# Designing a minibinder against a bacterial YebG family protein

The binder covers a surface of this YebG family protein formed by its N-terminal strands and an adjoining helical region. Target and binder are modeled together, so every structure and binding outcome here is a prediction, not a measurement.

Target sequence: MAVITRYVVEHKGVEKFVTADKKEADQYDKMLDVADNLSEYIEGKGIKIEQSVLEELSIMLSKNKDSLSKLLKGITADVLLTEEKADVVDIEAKKAKKA

Starting binder: SELEELIKKALKSIFPGAPGNRKIIVEAGNLIYVAGKLAEKNKKGEYDVEIKILRIKNGKFEEVKDEKVIAKSKDEAEEKLKKALLEEVKKDNQ

Backbone model:
Amino acid sequence: MAVITRYVVEHKGVEKFVTADKKEADQYDKMLDVADNLSEYIEGKGIKIEQSVLEELSIMLSKNKDSLSKLLKGITADVLLTEEKADVVDIEAKKAKKA
Amino acid sequence: SELEELIKKALKSIFPGAPGNRKIIVEAGNLIYVAGKLAEKNKKGEYDVEIKILRIKNGKFEEVKDEKVIAKSKDEAEEKLKKALLEEVKKDNQ
């Protein structure tokens, strides 16, 4: 009997990510934990942000934590955004070859 | 599709609104299972875990397990959920 398993990752009661790969689900859960800590830190510093916007911002920062770290070290947003565009094109070209 | 909508309804019925809740969908033969857990830290520093498993059959879902267990960690709670779910699948397909 073949058993097909899918993991449903939720955040604050809302479905955010579905995968058959447990490692991907675990990675997404860890990303959400970081996002929650970012939200808590931002609120603790006294910045007033609407909760849904704070959630989206914190998730974006968590997903891009390597770039955020580089920004804090002085690498410019222009350079990082250019590199990120190049990475997306490479990934899409690889998907097109496998289709 | 009607099946996808039924799965979504089943997912929403398990511990609705509970934070940090990962749910699992298992397809085995003609049966689909939807499972989730709710884990709360107790005074001993362990987790009081409730496991719910729904089975989708004949256009509807029904609860086939509502079990309370103790886990020493979140990882152990996840393992107990997975084990309970696969045991239900095995019972139905023996």

The binder's first strand pairs with the target's backbone at I4, R6 and V8, and two binder helices lie nearby. All substitutions are in the binder. Each candidate is built on and compared with the working design, the best so far.

## Candidate 1

What does I24G do in the first strand?

Prediction: A loss, with no reliable binding pose. Isoleucine rests against target Y7. Glycine removes that side chain and favors strands poorly, and either effect could unsettle the pairing.

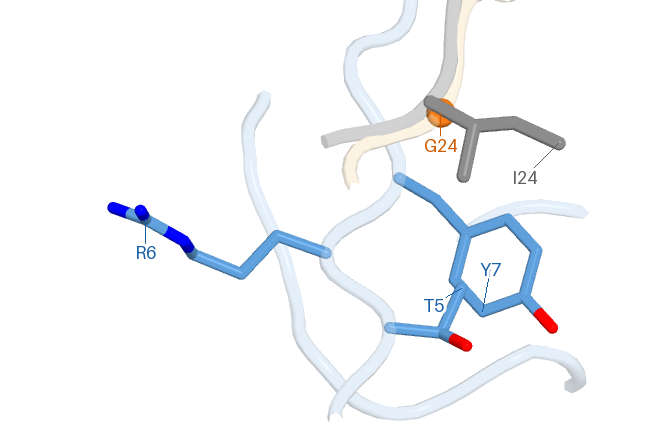
I24G near target T5, R6 and Y7, with the old side chain gray, the new one orange and target residues blue. Each close-up shows one of several predicted models, with close polar atoms joined by dashes; the description keeps to bonds found in a majority of the models.

## Candidate 2

How do I7Y in the first helix and K82L in the second fare?

Prediction: Both are tolerated, but the unchanged ranking means neither is kept. Binder I7 only grazes target R6, and tyrosine finds no lasting partner. Position 82 stays at the fringe of target Y7, so both sites appear peripheral.

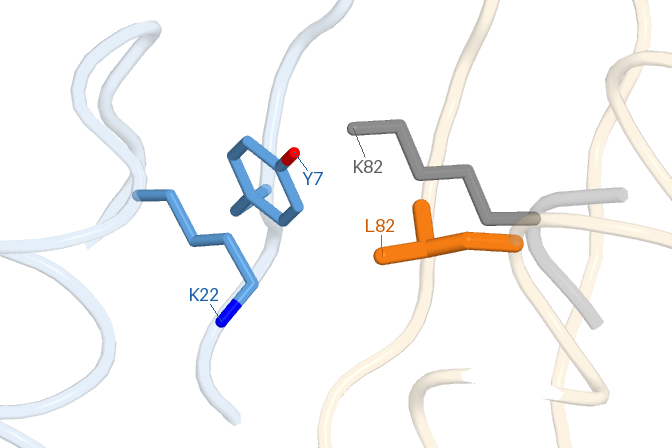
K82L beside target Y7 and K22.

## Candidate 3

What follows from A28R in the first strand and E78Y in the second helix?

Prediction: The candidate scores below the working design. Both original residues hardly reach the target, whereas arginine lies against target M1 and V3, and tyrosine against target Y7 and K22. Salt bridges also appear elsewhere, so the contacts do not explain the loss.

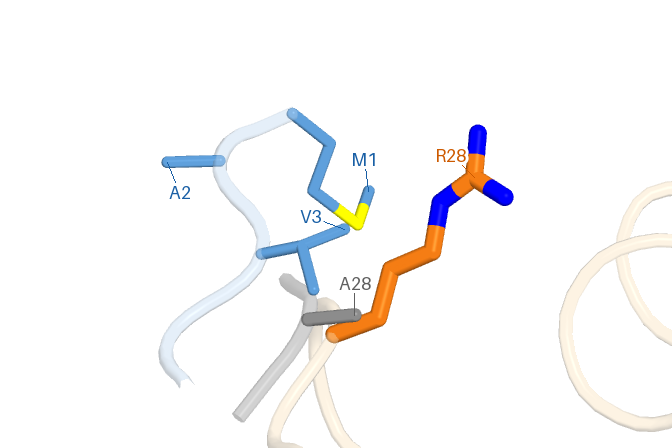
A28R beside target M1, A2 and V3.

## Candidate 4

What is the effect of N21I, early in the first strand?

Prediction: A gain, making this the working design. Asparagine only brushes target V8 and E10; isoleucine leans on E10 and forms a backbone hydrogen bond with it. Binder P19 also gains a backbone bond to target K12. Isoleucine's preference for strands plausibly helps extend the pairing.

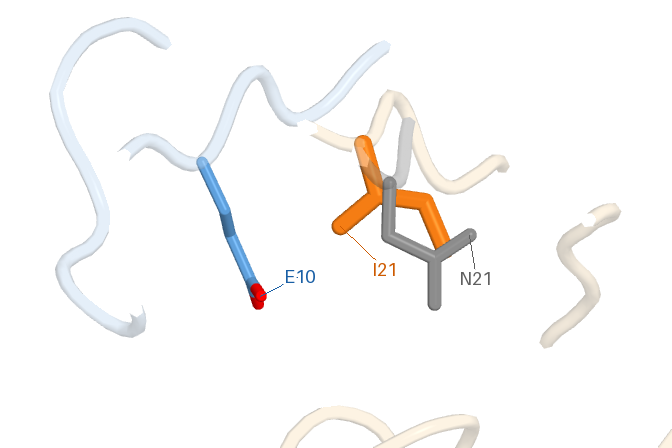
N21I beside target E10.

## Candidate 5

How does the first strand respond to I21V, I25R and V26S?

Prediction: A large loss, leaving the binder's placement uncertain. Binder I21 pairs with target E10, I25 covers target R6 and V8, and V26 skims target T5. Arginine at 25 could repel R6, and serine favors strands less than valine, but no substitution is isolated.

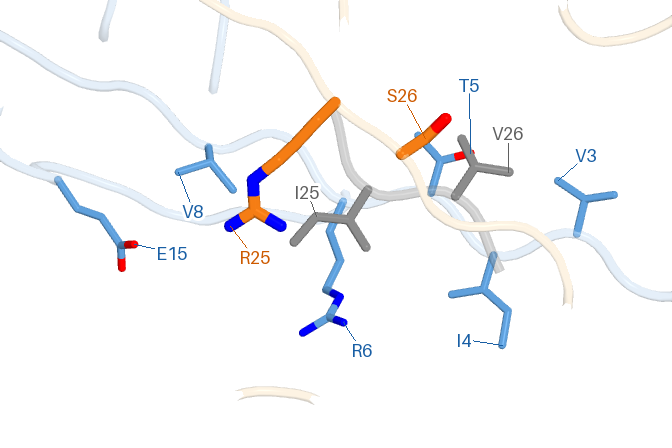
I25R and V26S, overlaid on the earlier pose, near target V3, I4, T5, R6 and V8.

## Candidate 6

What happens with R22V in the first strand and E40K in the second?

Prediction: The pair is advantageous and joins the working design. Binder R22 forms salt bridges with target D26 and D29 but sits near the positive target K22. Valine gives up those bridges and nestles against target Y7 and D29, while binder E78 gains a salt bridge to K22. Relieved repulsion may contribute, though E40K, which makes no stable target contact, could also matter.

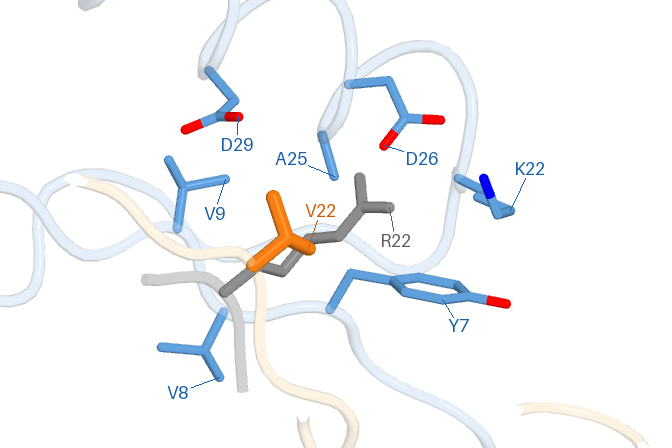
R22V among target Y7, V9, K22, A25, D26 and D29.

## Candidate 7

Where do E27M in the first strand and E78R in the second helix lead?

Prediction: To a large loss and no dependable pose. Binder E27 forms a salt bridge with target R6, and E78 with target K22. Methionine removes one negative charge and arginine reverses the other, probably a poor match for these positive partners.

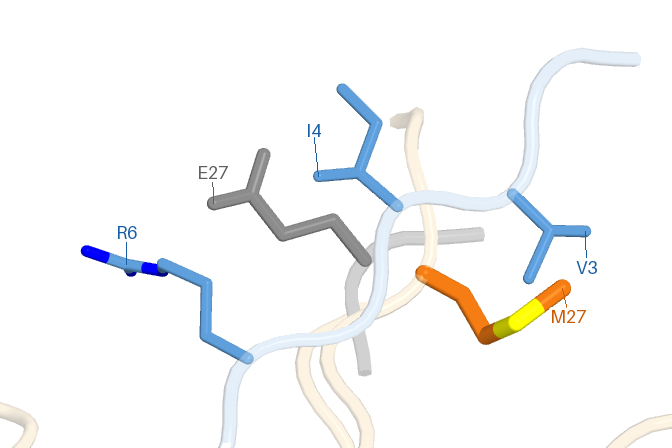
E27M, overlaid on the earlier pose, near target V3, I4 and R6.

## Candidate 8

What comes of K23R and A28F in the first strand, with N93R in the second helix?

Prediction: The set is severely damaging, and the model cannot place the binder with confidence. Binder K23 pairs with target V8 and forms a salt bridge with target E10, while A28 and N93 touch target M1. Added bulk may crowd these sites, but the cause is unresolved.

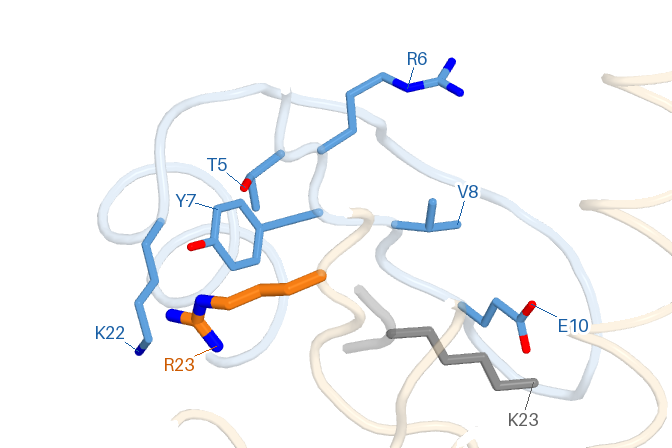
K23R, overlaid on the earlier pose, near target Y7, V8 and E10.

## Candidate 9

What does P19R do in the loop before the first strand?

Prediction: It scores far below the working design. Arginine gains a salt bridge with target D36, but the backbone bond to target K12 disappears. In this setting, the new charge pair apparently cannot make up for the lost pairing.

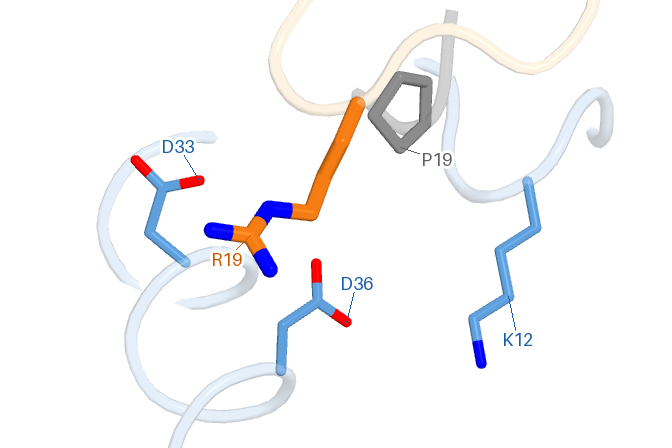
P19R near target K12, D33 and D36.

## Candidate 10

How does G20R fare at the start of the first strand?

Prediction: No appreciable change, so it is not adopted. Glycine scarcely meets the target, while arginine lies along target L32 and forms salt bridges with target D29 and D33. The cost of ordering and desolvating a long, charged side chain may offset the attraction.

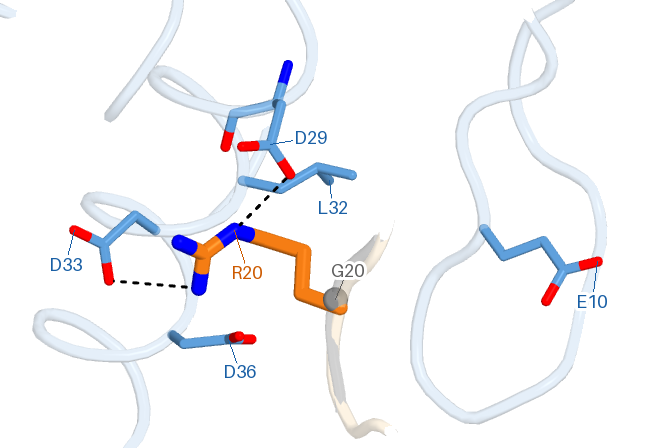
G20R near target D29, L32 and D33.

## Candidate 11

What is the result of I25F in the first strand?

Prediction: A loss. Phenylalanine keeps the backbone bond and side-chain contact with target R6 but loses isoleucine's contact with target V8. A branched side chain seems to fit here better than a flat ring.

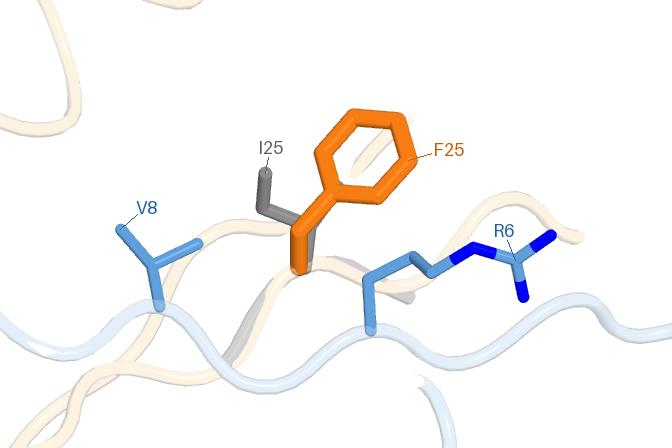
I25F beside target R6 and V8.

## Candidate 12

What happens when P19R in the loop joins I24Q in the first strand and E78D in the second helix?

Prediction: A gain, and all three enter the working design. Unlike in candidate 9, binder R19 retains the backbone bond to target K12, while touching target D36 and forming a salt bridge with target E40. Glutamine keeps the contact with target Y7 and adds T5. Aspartate preserves the bridge to target K22, despite nearby negative D26. Arginine's effect seems to depend on its context, and no single substitution can take the credit.

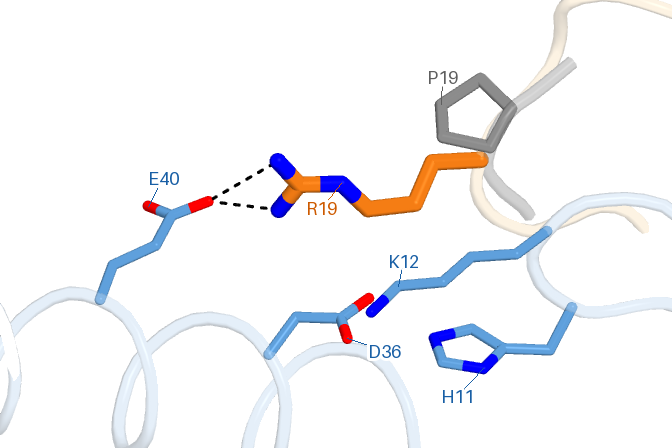
P19R near target H11, K12, D36 and E40.

## Candidate 13

What does G20R do beside the binder's R19?

Prediction: The ranking holds level, and glycine stays. Arginine again forms salt bridges with target D29 and D33, and adds a hydrogen bond to D29's backbone. Binder R19 loses its bridge to target E40, suggesting a trade of interactions.

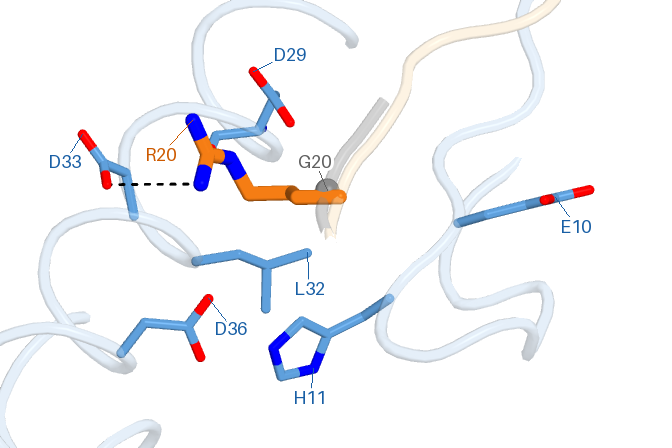
G20R near target D29, L32, D33 and D36.

## Candidate 14

How do Q24I in the first strand and K37P in the second fare?

Prediction: A large loss. Isoleucine keeps target Y7 but gives up T5, and neither residue at 37 holds a target contact. Proline lacks a backbone hydrogen-bond donor and may disrupt the binder's own sheet.

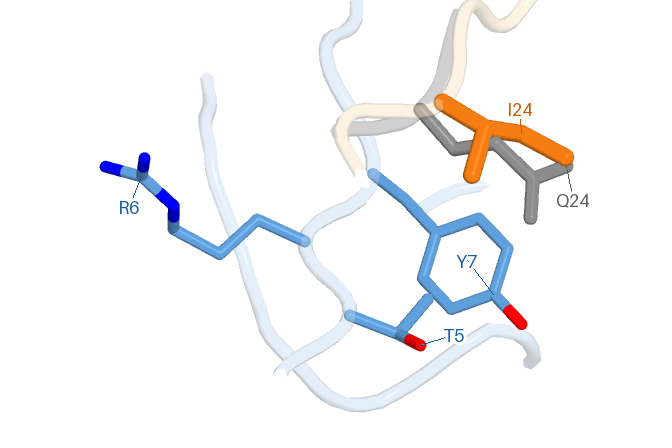
Q24I beside target T5, R6 and Y7.

## Candidate 15

What about G20R with Q24I, both in the first strand?

Prediction: The pair is tolerated without a gain and is set aside. Arginine reaches target D29 and D33, binder R19 loses its bridge to target E40, and isoleucine rests on target Y7. Since Q24I costs little here, K37P is the likelier cause of the previous loss.

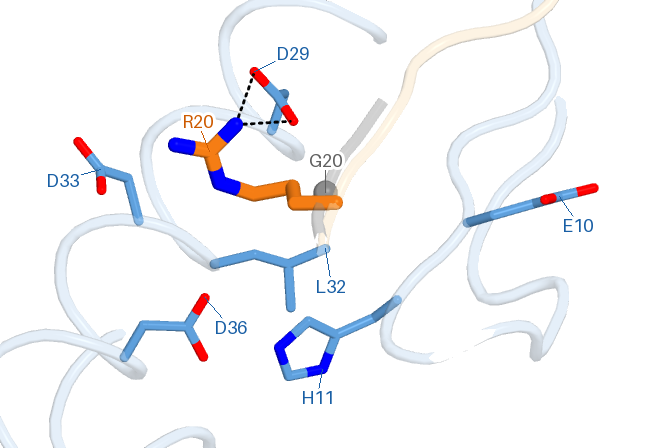
G20R near target E10, D29, L32 and D33.

## Candidate 16

What follows from V22H in the first strand, G29F in the next loop and N93F in the second helix?

Prediction: The combination is severely damaging. Histidine loses valine's contacts with target Y7, A25 and D29, and the backbone bond to target E10 shifts from binder position 21 to 20, while that to target K12 vanishes. The phenylalanines add no new partners, staying by target A2 and M1. Disturbed pairing is a plausible cause, though it cannot be assigned to one substitution.

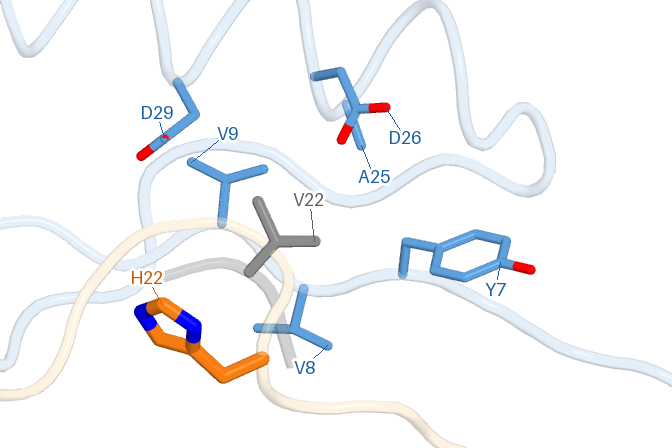
V22H near target Y7, A25, D26 and D29.

## Candidate 17

What do E27I and A28V in the first strand do alongside N93Y in the second helix?

Prediction: The candidate scores about the same and is not kept. Isoleucine retains the backbone bond to target I4 but loses the salt bridge to R6. Valine and tyrosine both touch target M1, and valine adds V3. The bridge therefore seems dispensable, at least with these accompanying substitutions.

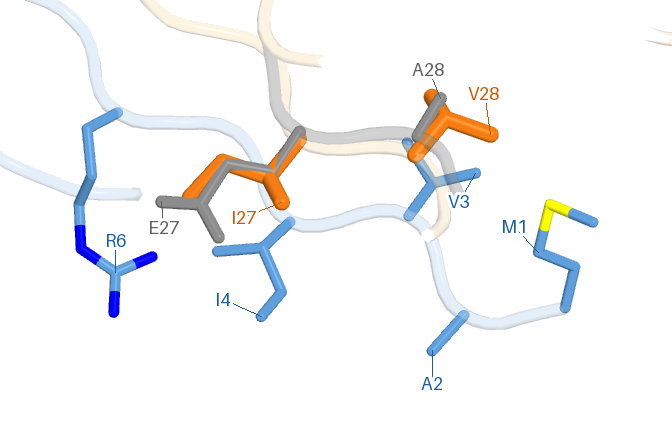
E27I and A28V near target M1, V3, I4 and R6.

## The resulting design

Candidate 12 is the best overall, with a confidently modeled interface and a large predicted gain over the start. It carries P19R, N21I, R22V, I24Q, E40K and E78D.

Final binder: SELEELIKKALKSIFPGARGIVKQIVEAGNLIYVAGKLAKKNKKGEYDVEIKILRIKNGKFEEVKDEKVIAKSKDEADEKLKKALLEEVKKDNQ

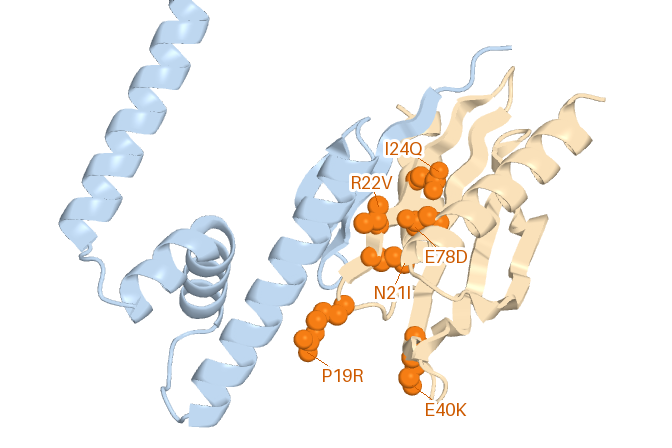
The final complex, with the target pale blue, the binder pale orange and side chains that differ from the start as orange spheres.

## What this target wants

The predictions favor an extended strand pairing, with binder positions 19, 21, 23, 25 and 27 bonded to the backbone of target K12, E10, V8, R6 and I4.

Along that strand they favor isoleucine at 21 and 25, compact valine at 22, and glutamine or isoleucine at 24 against target Y7. The best design also keeps lysine at 23 opposite target E10 and an acidic residue at 78 opposite target K22, though neither is tested alone. Arginine at 19 suits the acidic target D36 and E40 only in a setting that preserves the backbone bond to K12.

The predictions disfavor glycine at 24, phenylalanine at 25 and probably proline at 37. Combinations containing histidine at 22 or arginine at 25 or 78 also fare badly. Extra salt bridges from position 20 bring no predicted gain, so preserving the strand pairing appears to matter more than adding charge pairs.